The target is a cell division protein from a Chitinophagaceae bacterium.

Target sequence: MPELHLTTVIHAPISRVFDLTRCVSLHKRHFEHHNIVALNGKTSGILEMRDYTRWEGKAGGRKRQFIMDIAEMDKPNFYRDEMRKDFFESFQHEHYFRGIDNGTIVIDQIKYQLPHGIIGKMINKACAEKYIMQYLKERNNMIKEYAEGNNWRAILP

Starting binder sequence: MPKTKEEKEFEKIIKEAKEKVKEFRASGELSPEKADELLKVLDKLLKKYAKPKNFFEVLIVLN

Predicted starting complex, target first:
Amino acid sequence: MPELHLTTVIHAPISRVFDLTRCVSLHKRHFEHHNIVALNGKTSGILEMRDYTRWEGKAGGRKRQFIMDIAEMDKPNFYRDEMRKDFFESFQHEHYFRGIDNGTIVIDQIKYQLPHGIIGKMINKACAEKYIMQYLKERNNMIKEYAEGNNWRAILP
Amino acid sequence: MPKTKEEKEFEKIIKEAKEKVKEFRASGELSPEKADELLKVLDKLLKKYAKPKNFFEVLIVLN
């Protein structure tokens, strides 16, 4: 099963980083770059245990929807979201947070399986791993920017 | 723009995946309908990877 890890140091308090990572408005802003919008479920505010958001993306003249669920949460140290079965055979994203003297360490672990068995594993090696990691790095850079500057004031309740 | 080493490796792997699908069809591991579906996905990946516009396009092609 493919696994991706990313460690990010963010110079901001753990409570701010934890809240920003769960902020639907920030996810919406990130997804705009990918032509993905929030349709229903939790479409504003801060994601909590058992919340879900239905997203819709458009590419190549087609629309596709997927649902992300908050499956587990231990504030402010951890939460896990999962995609309901759709583009992936399975997809889960664990978010770990640890406070340090000058900020917060964020550890992201994504575990996923593409459909189609060994053919899916070949597709993953060819391209999917690269694009998922690029997506994750872009997301974390946005969180870091908002948390370390003043932009969090406009987006957190 | 000339293809990168990564793009050439991607194309090689996808072409190998197409051959594997044909093998699985012949062995009966994949139904003809599933094999045709997979070959279409792999062909789309070959076309899209050359100039991907965004990440979501890659995800849609994979499914």
């Amino acid at each position: 099963m493919p696994e991706l890890h990313l460690t990010t140091v963010i110079h901001a308090p753990i409570s701010r980083v934890f809240d920003l990572t769960r902020c639907v408005s920030l996810h919406k802003r990130h997804f705009e770059h990918h032509n993905i919008v929030a349709l229903n479920g939790k479409t504003s505010g801060i994601l909590e245990m058992r919340d879900y958001t239905r997203w819709e993306g458009k590419a190549g003249g087609r629309k596709r929807q997927f649902i992300m669920d908050i499956a587990e949460m231990d504030k402010p140290n951890f939460y896990r979201d999962e995609m309901r079965k759709d583009f992936f055979e399975s997809f889960q994203h664990e978010h770990y947070f640890r406070g340090i003297d000058n900020g917060t360490i964020v550890i992201d672990q994504i575990k996923y399986q593409l459909p189609h068995g060994i053919i899916g594993k070949m597709i993953n090696k060819a391209c999917a791993e690269k694009y998922i990691m690029q997506y994750l790095k872009e997301r974390n850079n946005m969180i870091k920017e908002y948390a370390e500057g003043n932009n969090w004031r406009a987006i957190l309740p | 723009m000339p293809k990168t080493k990564e793009e050439k490796e991607f194309e090689k792997i996808i072409k190998e995946a197409k051959e594997k699908v044909k093998e699985f069809r012949a062995s009966g591991e994949l139904s003809p309908e599933k094999a045709d579906e997979l070959l279409k996905v792999l062909d789309k990946l070959l076309k899209k990877y050359a100039k991907p516009k965004n990440f979501f396009e890659v995800l849609i092609v994979l499914n």

All structures here are computer models, and every effect on binding is predicted from them rather than measured.

## Round 1

What happens when the binder's C-terminal residue changes, Asn63 to Gln?

Prediction: The variant is expected to bind about as well as the starting design, which remains the baseline. Asn63 rests against target Phe87 and hydrogen-bonds to its backbone. Glutamine, one carbon longer, lies against target Arg64 instead, apparently an even trade.

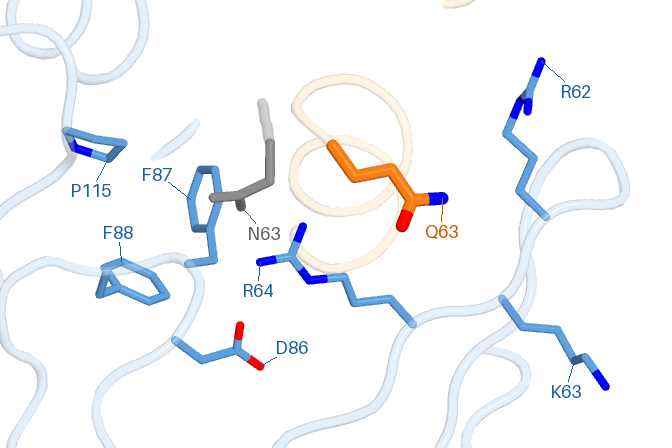
Asn63 to Gln near target Arg64 and Phe87, with the old side chain in gray, the new one in orange and target residues in blue. Throughout, dashed lines are the polar contacts of just the one model drawn; the text counts only contacts that most of the models share.

## Round 2

How does Asn54 to Ser, in the loop before the binder's third helix, affect binding?

Prediction: Expected binding is essentially unchanged, and the baseline stays. Both small polar residues only graze target His34, so little seems to be at stake. Elsewhere, binder Asn63 loses its hydrogen bond to target Phe87 at no evident cost.

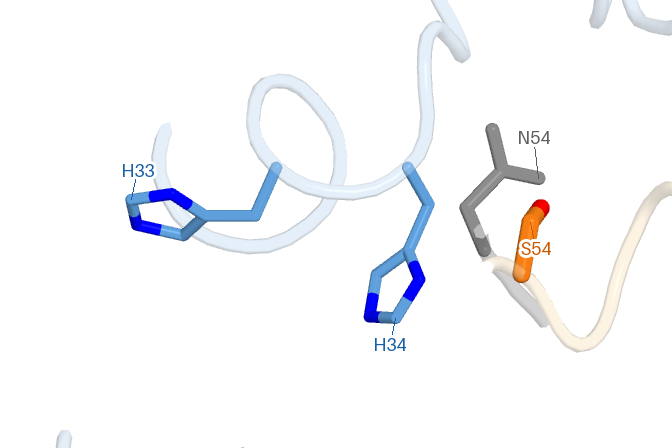
Asn54 to Ser beside target His33 and His34.

## Round 3

What comes of pairing Asn54 to Phe with Phe55 to Tyr?

Prediction: This design is expected to be a weaker binder and is dropped. In the baseline, Asn54 skims target His34, while Phe55, in the third helix, nestles against target Tyr131 and Ile132. Tyrosine's hydroxyl may be unwelcome in those nonpolar surroundings, but the variant cannot be placed reliably, and either substitution could be responsible.

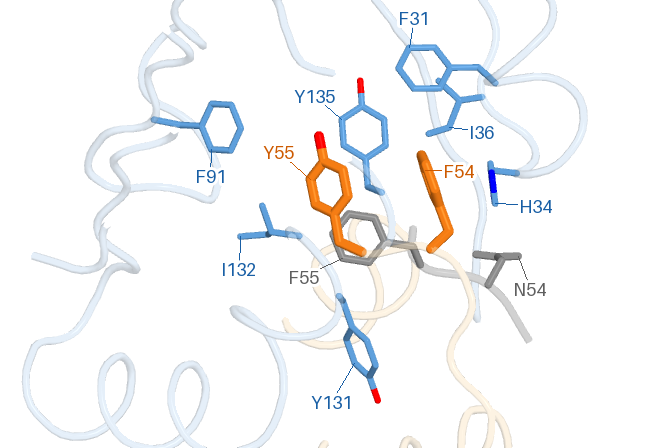
Asn54 to Phe and Phe55 to Tyr among target Phe31, His34, Tyr131 and Ile132.

## Round 4

And if Phe55 to Tyr comes with Phe56 to Ser?

Prediction: A weaker binder is expected, so the baseline holds. Binder Phe56 normally spreads across target Ile36, Gly57, Lys58, Phe66 and Phe87, far more surface than serine could cover. That loss is a plausible cause, though Tyr55 may contribute and the variant's position on the target is uncertain.

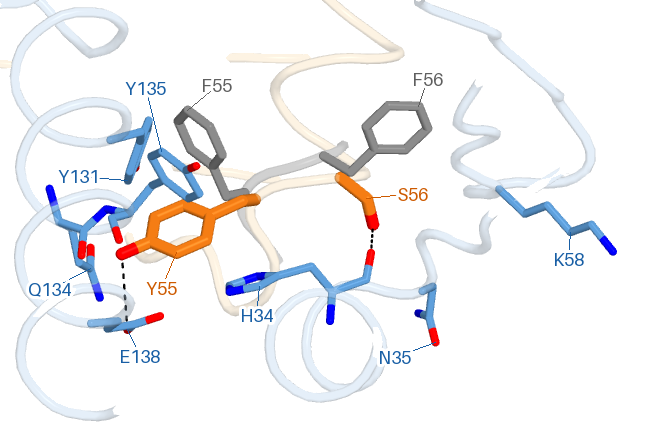
Phe55 to Tyr and Phe56 to Ser, with target His34, Lys58, Tyr131 and Tyr135.

## Round 5

What do Ile14 to Met in the first helix and Tyr49 to Val in the second do together?

Prediction: The pair is expected to be neither a stronger nor a weaker binder, and is not kept. Ile14 meets target Ala126, whereas the flexible methionine reaches Ile123, preserving a hydrophobic contact. Binder position 49 only brushes target Tyr131 with either side chain.

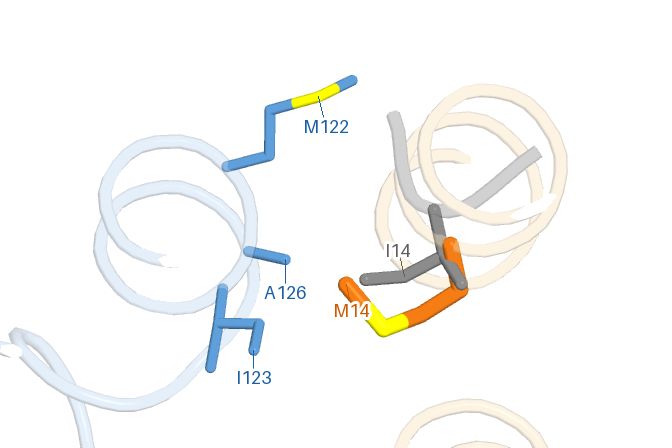
Ile14 to Met near target Met122, Ile123 and Ala126.

## Round 6

What is the effect of Ala17 to Val in the first helix?

Prediction: Valine is expected to make a weaker binder, so alanine stays. Ala17 sits against target Met122. The variant yields no trustworthy complex, but a branched side chain may crowd this spot, and valine also suits helices less well than alanine.

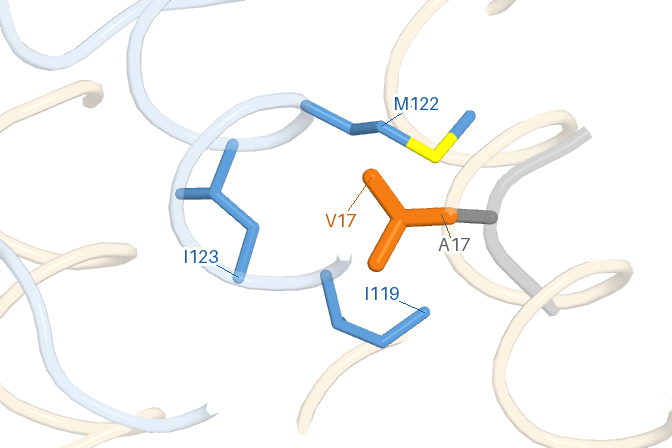
Ala17 to Val, with the variant laid onto the earlier design's pose, beside target Ile119, Met122 and Ile123.

## Round 7

How does the binder fare with Lys34 to Ala in the second helix and Ile60 to Phe in the third?

Prediction: It is expected to be a weaker binder and is set aside. Lys34 hardly reaches target His116, while Ile60 fits against target Ala59, Arg64 and Phe87. An oversized ring at 60 seems the likelier problem, though the substitutions are not tested separately and the new arrangement is unclear.

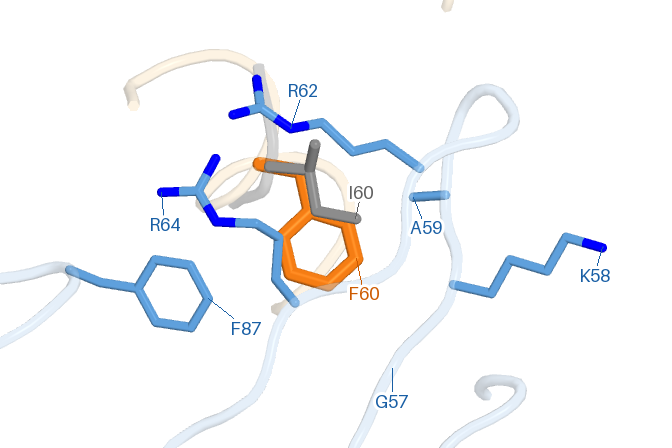
Ile60 to Phe near target Ala59, Arg64 and Phe87.

## Round 8

What follows from Glu6 to Pro together with Glu57 to Gln?

Prediction: The expected result is a weaker binder, leaving the baseline in place. Glu6, in the first helix, forms a salt bridge with target Lys130; proline cannot, and it tends to disrupt helices. Glu57, in the third helix, touches target Ala59 and loses its charge as glutamine. With no dependable model of the complex, either could matter.

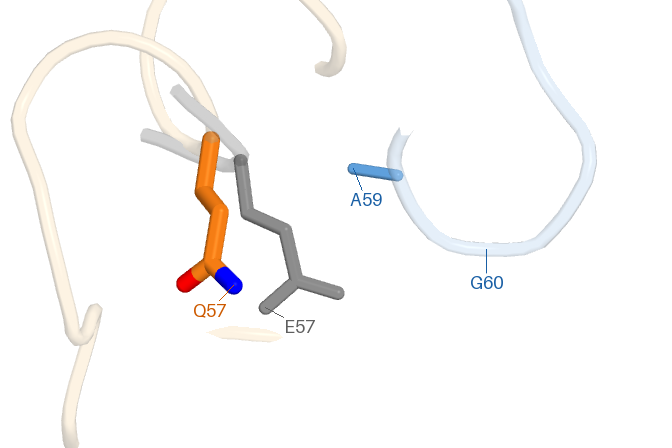
Glu57 to Gln beside target Ala59 and Gly60.

## Round 9

What about Ile13 to Trp combined with Phe56 to Asp?

Prediction: This combination is expected to be a weaker binder and is discarded. Ile13 lies along target Met122, Lys125 and Ala126, where tryptophan may be too bulky. Aspartate puts a charge where the Phe56 ring meets hydrophobic target residues such as Ile36 and Phe66. Both explanations are tentative, since the variant's placement is unresolved.

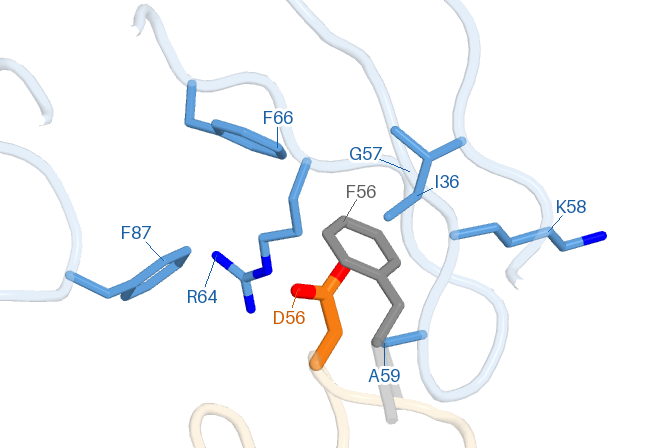
Phe56 to Asp among target Ile36, Lys58, Phe66 and Phe87.

## Round 10

How does Leu45 to Tyr in the second helix turn out?

Prediction: Tyrosine is expected to give a weaker binder, and leucine is retained. Leu45 makes an aliphatic contact with target Ile123. A larger, rigid ring with a polar tip probably fits that space poorly, although no reliable structure shows how.

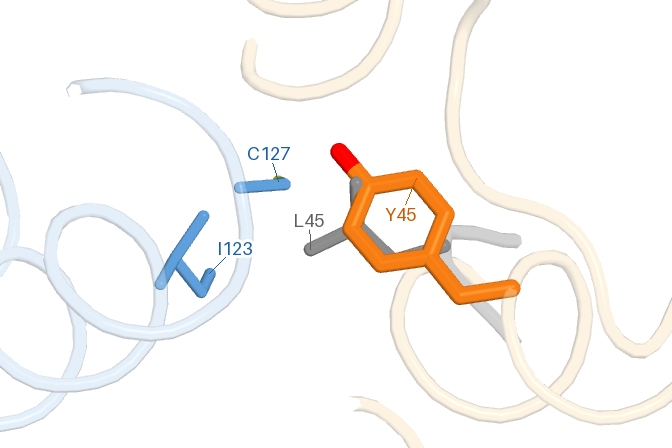
Leu45 to Tyr near target Ile123 and Cys127.

## Round 11

What does Val58 to Ser do in the third helix?

Prediction: The serine variant is expected to be a weaker binder, so the baseline stands. Val58 leans on target Tyr131. The variant has no convincing bound position, perhaps because a small polar side chain cannot replace valine's nonpolar contact with that ring.

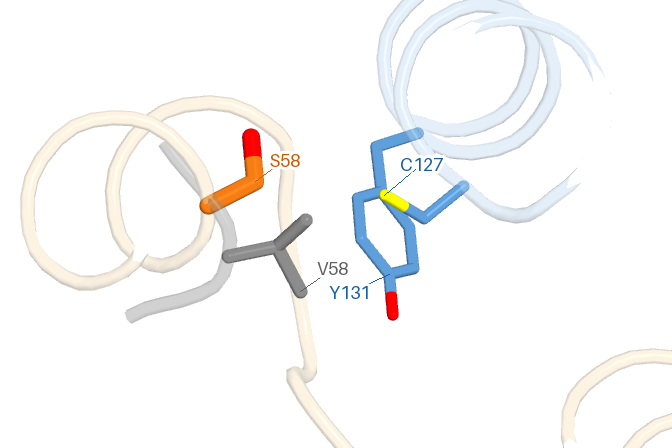
Val58 to Ser beside target Cys127 and Tyr131.

## Round 12

What if Glu57 to Gln is joined by Asn63 to Met?

Prediction: A weaker binder is expected, and neither substitution is kept. Glu57 adjoins target Ala59, and methionine lacks the amide with which Asn63 bonds to the backbone of target Phe87. Round 1 tolerates losing that bond, which casts some suspicion on Gln57, but the complex is too uncertain to show a cause.

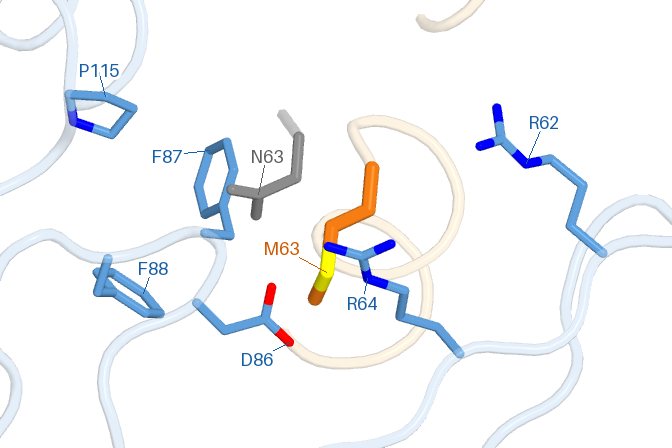
Asn63 to Met near target Arg64, Phe87 and Pro115.

## Round 13

How does Asn63 to Phe perform by itself?

Prediction: It is expected to be a comparable binder, and the baseline is unchanged. The side-chain hydrogen bond to target Phe87 goes, but the new ring settles against Phe87 and Pro115, and the residue's backbone bonds to target Arg62 and Arg64. Binder Phe56 also gains target Phe31. These added contacts bring no clear advantage.

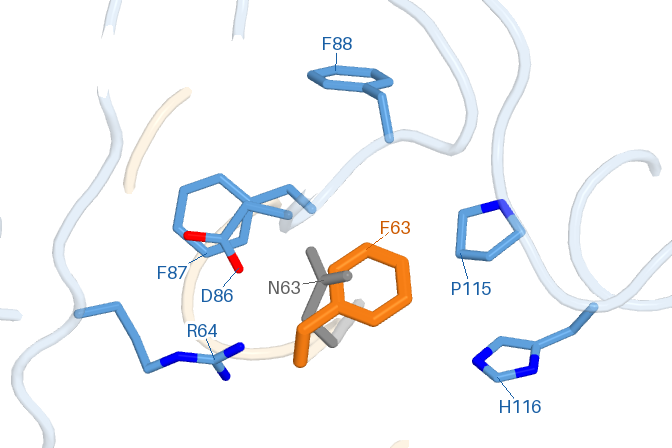
Asn63 to Phe near target Arg64, Phe87 and Pro115.

## Round 14

What results from Glu57 to Asn with Leu59 to Ile, both in the third helix?

Prediction: The design is expected to be a weaker binder and goes no further. In the baseline, Glu57 contacts target Ala59 and Leu59 contacts target Phe88. Both replacements are less favorable in helices, and isoleucine's earlier branch may alter the fit. This is conjecture, as the variant cannot be positioned with confidence.

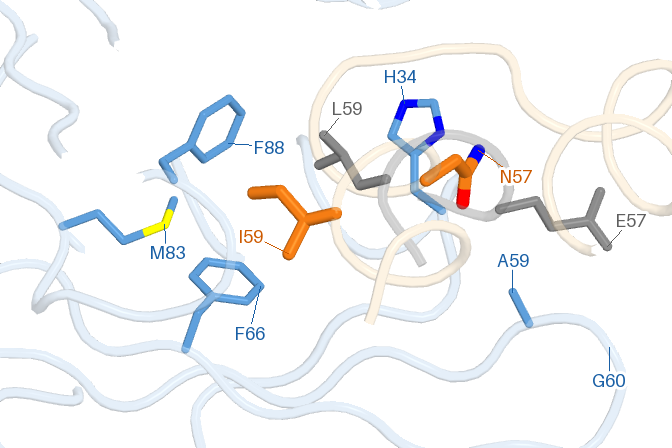
Glu57 to Asn and Leu59 to Ile, with target Ala59, Met83 and Phe88.

## Round 15

How do Lys44 to Leu in the second helix and Val61 to Leu in the third change things?

Prediction: This design is expected to be a much stronger binder and becomes the baseline. Neither original residue touches the target consistently, nor does Leu44 here, but the backbone of Leu61 hydrogen-bonds to target Arg62. Elsewhere, binder Asn54 bonds to target His34, Phe56 reaches target Phe31, and the Asn63 backbone bonds to target Arg64.

Leucine favors helices more than valine does, so the pair may help seat the third helix. Neither substitution can be credited alone.

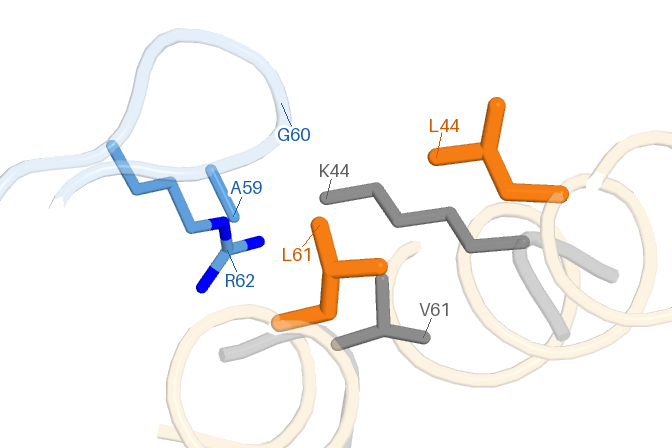
Lys44 to Leu and Val61 to Leu near target Ala59, Gly60 and Arg62.

## Round 16

What happens with Leu45 to Gln and Leu62 to Met?

Prediction: A much weaker binder is expected, so the round 15 baseline remains. Both leucines press against target Ile123, and Leu62, in the third helix, also touches target His116 and bonds to it through its own backbone. Polar glutamine and flexible methionine may loosen this hydrophobic cluster, though no credible complex emerges to separate their effects.

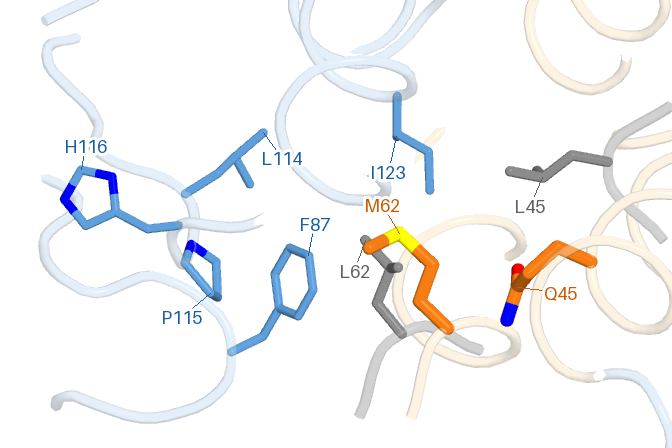
Leu45 to Gln and Leu62 to Met, with target Leu114, His116 and Ile123.

## Round 17

What is the effect of Pro52 to Gln in the loop before the third helix?

Prediction: The variant is expected to be a stronger binder and takes over as the baseline. Pro52 rests on target Tyr131, while glutamine finds no lasting partner. Binder Leu61 gains target Ala59, and Phe55 loses target Tyr135. These contacts do not explain the gain; removing proline's backbone constraint may let the loop adjust.

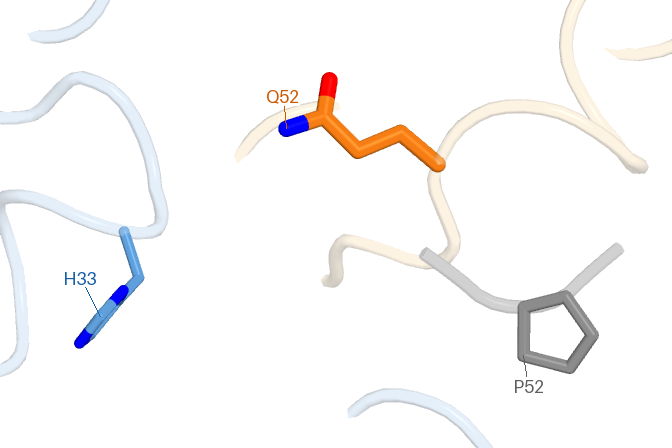
Pro52 to Gln near target His33, with the old binder laid onto the new pose.

## Round 18

How do Asn54 to Phe and Asn63 to Gln fare together?

Prediction: Together they are expected to make a stronger binder, and both are kept. Asn54 touches and hydrogen-bonds to target His34; phenylalanine gives up the bond but fits among target Phe31, His34, Ile36 and Tyr135. Gln63 exchanges asparagine's bonds to target Arg64 and Phe87 for one to the Gln65 backbone, while lying against Arg64 and Phe87. Target Ile36 passes from binder Phe56 to Ile60, and Phe56 gains target Met83.

Since Gln63 alone is neutral in round 1, the ring at 54 is the likelier contributor, with Tyr55 the likelier problem in round 3. The baseline has changed since then, so neither inference is certain.

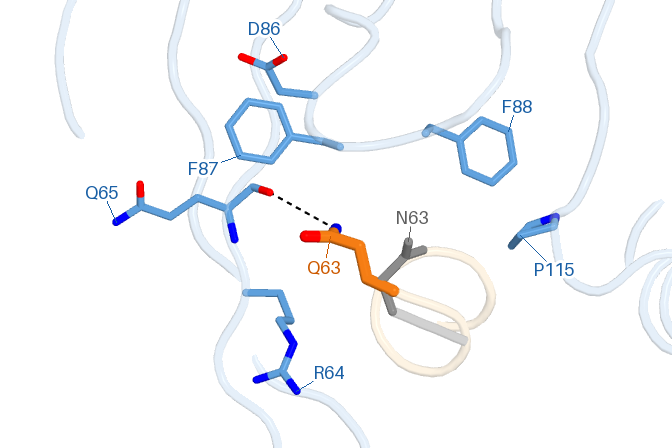
Asn63 to Gln near target Arg64, Gln65 and Phe87.

## The resulting design

The best design overall is that of round 18, carrying Lys44 to Leu, Pro52 to Gln, Asn54 to Phe, Val61 to Leu and Asn63 to Gln. Its interface is modelled with confidence, and it is expected to be a much stronger binder than the starting design.

Final binder sequence: MPKTKEEKEFEKIIKEAKEKVKEFRASGELSPEKADELLKVLDLLLKKYAKQKFFFEVLILLQ

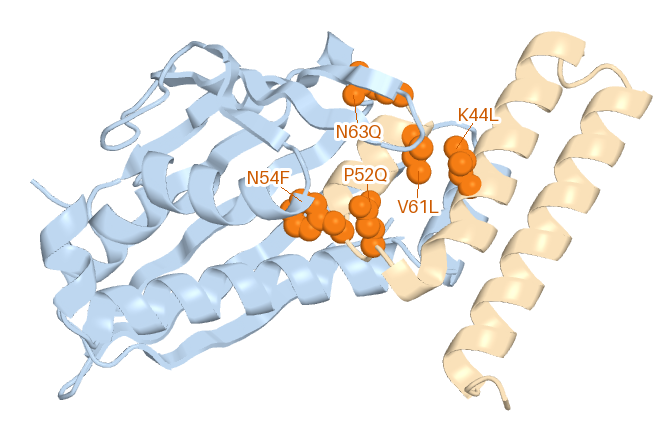
The final complex, with the target in pale blue, the binder in pale orange and side chains that differ from the start as orange spheres.

## What does this target want from a binder?

The predictions favor a largely hydrophobic interface centered on the binder's third helix and the loop before it. Phenylalanines at 54, 55 and 56 cover an aromatic-rich target surface that includes Phe31, Phe91, Tyr131 and Tyr135. Aliphatic side chains follow: Val58 against target Tyr131, Leu59 against Met83 and Phe88, Ile60 against Ile36 and Ala59, and Leu62 against Leu114 and Ile123. Leucines at 44 and 61 are favored as a pair, and glutamine is preferred over proline at 52.

The binder's other helices cover target Ile118 through Cys127 with nonpolar residues, including Phe10, Ile13, a small Ala17, Phe24 and Leu45. Binder Glu6 and Glu37 add salt bridges to target Lys130 and Arg62. Position 63 tolerates an amide or an aromatic ring.

The clearest things to avoid, each predicted to weaken binding on its own, are valine at 17, tyrosine at 45 and serine at 58. Evidence from paired substitutions also argues, less firmly, against tyrosine at 55, small polar or charged residues at 56, replacing Glu57, and extra bulk at 13 or 60.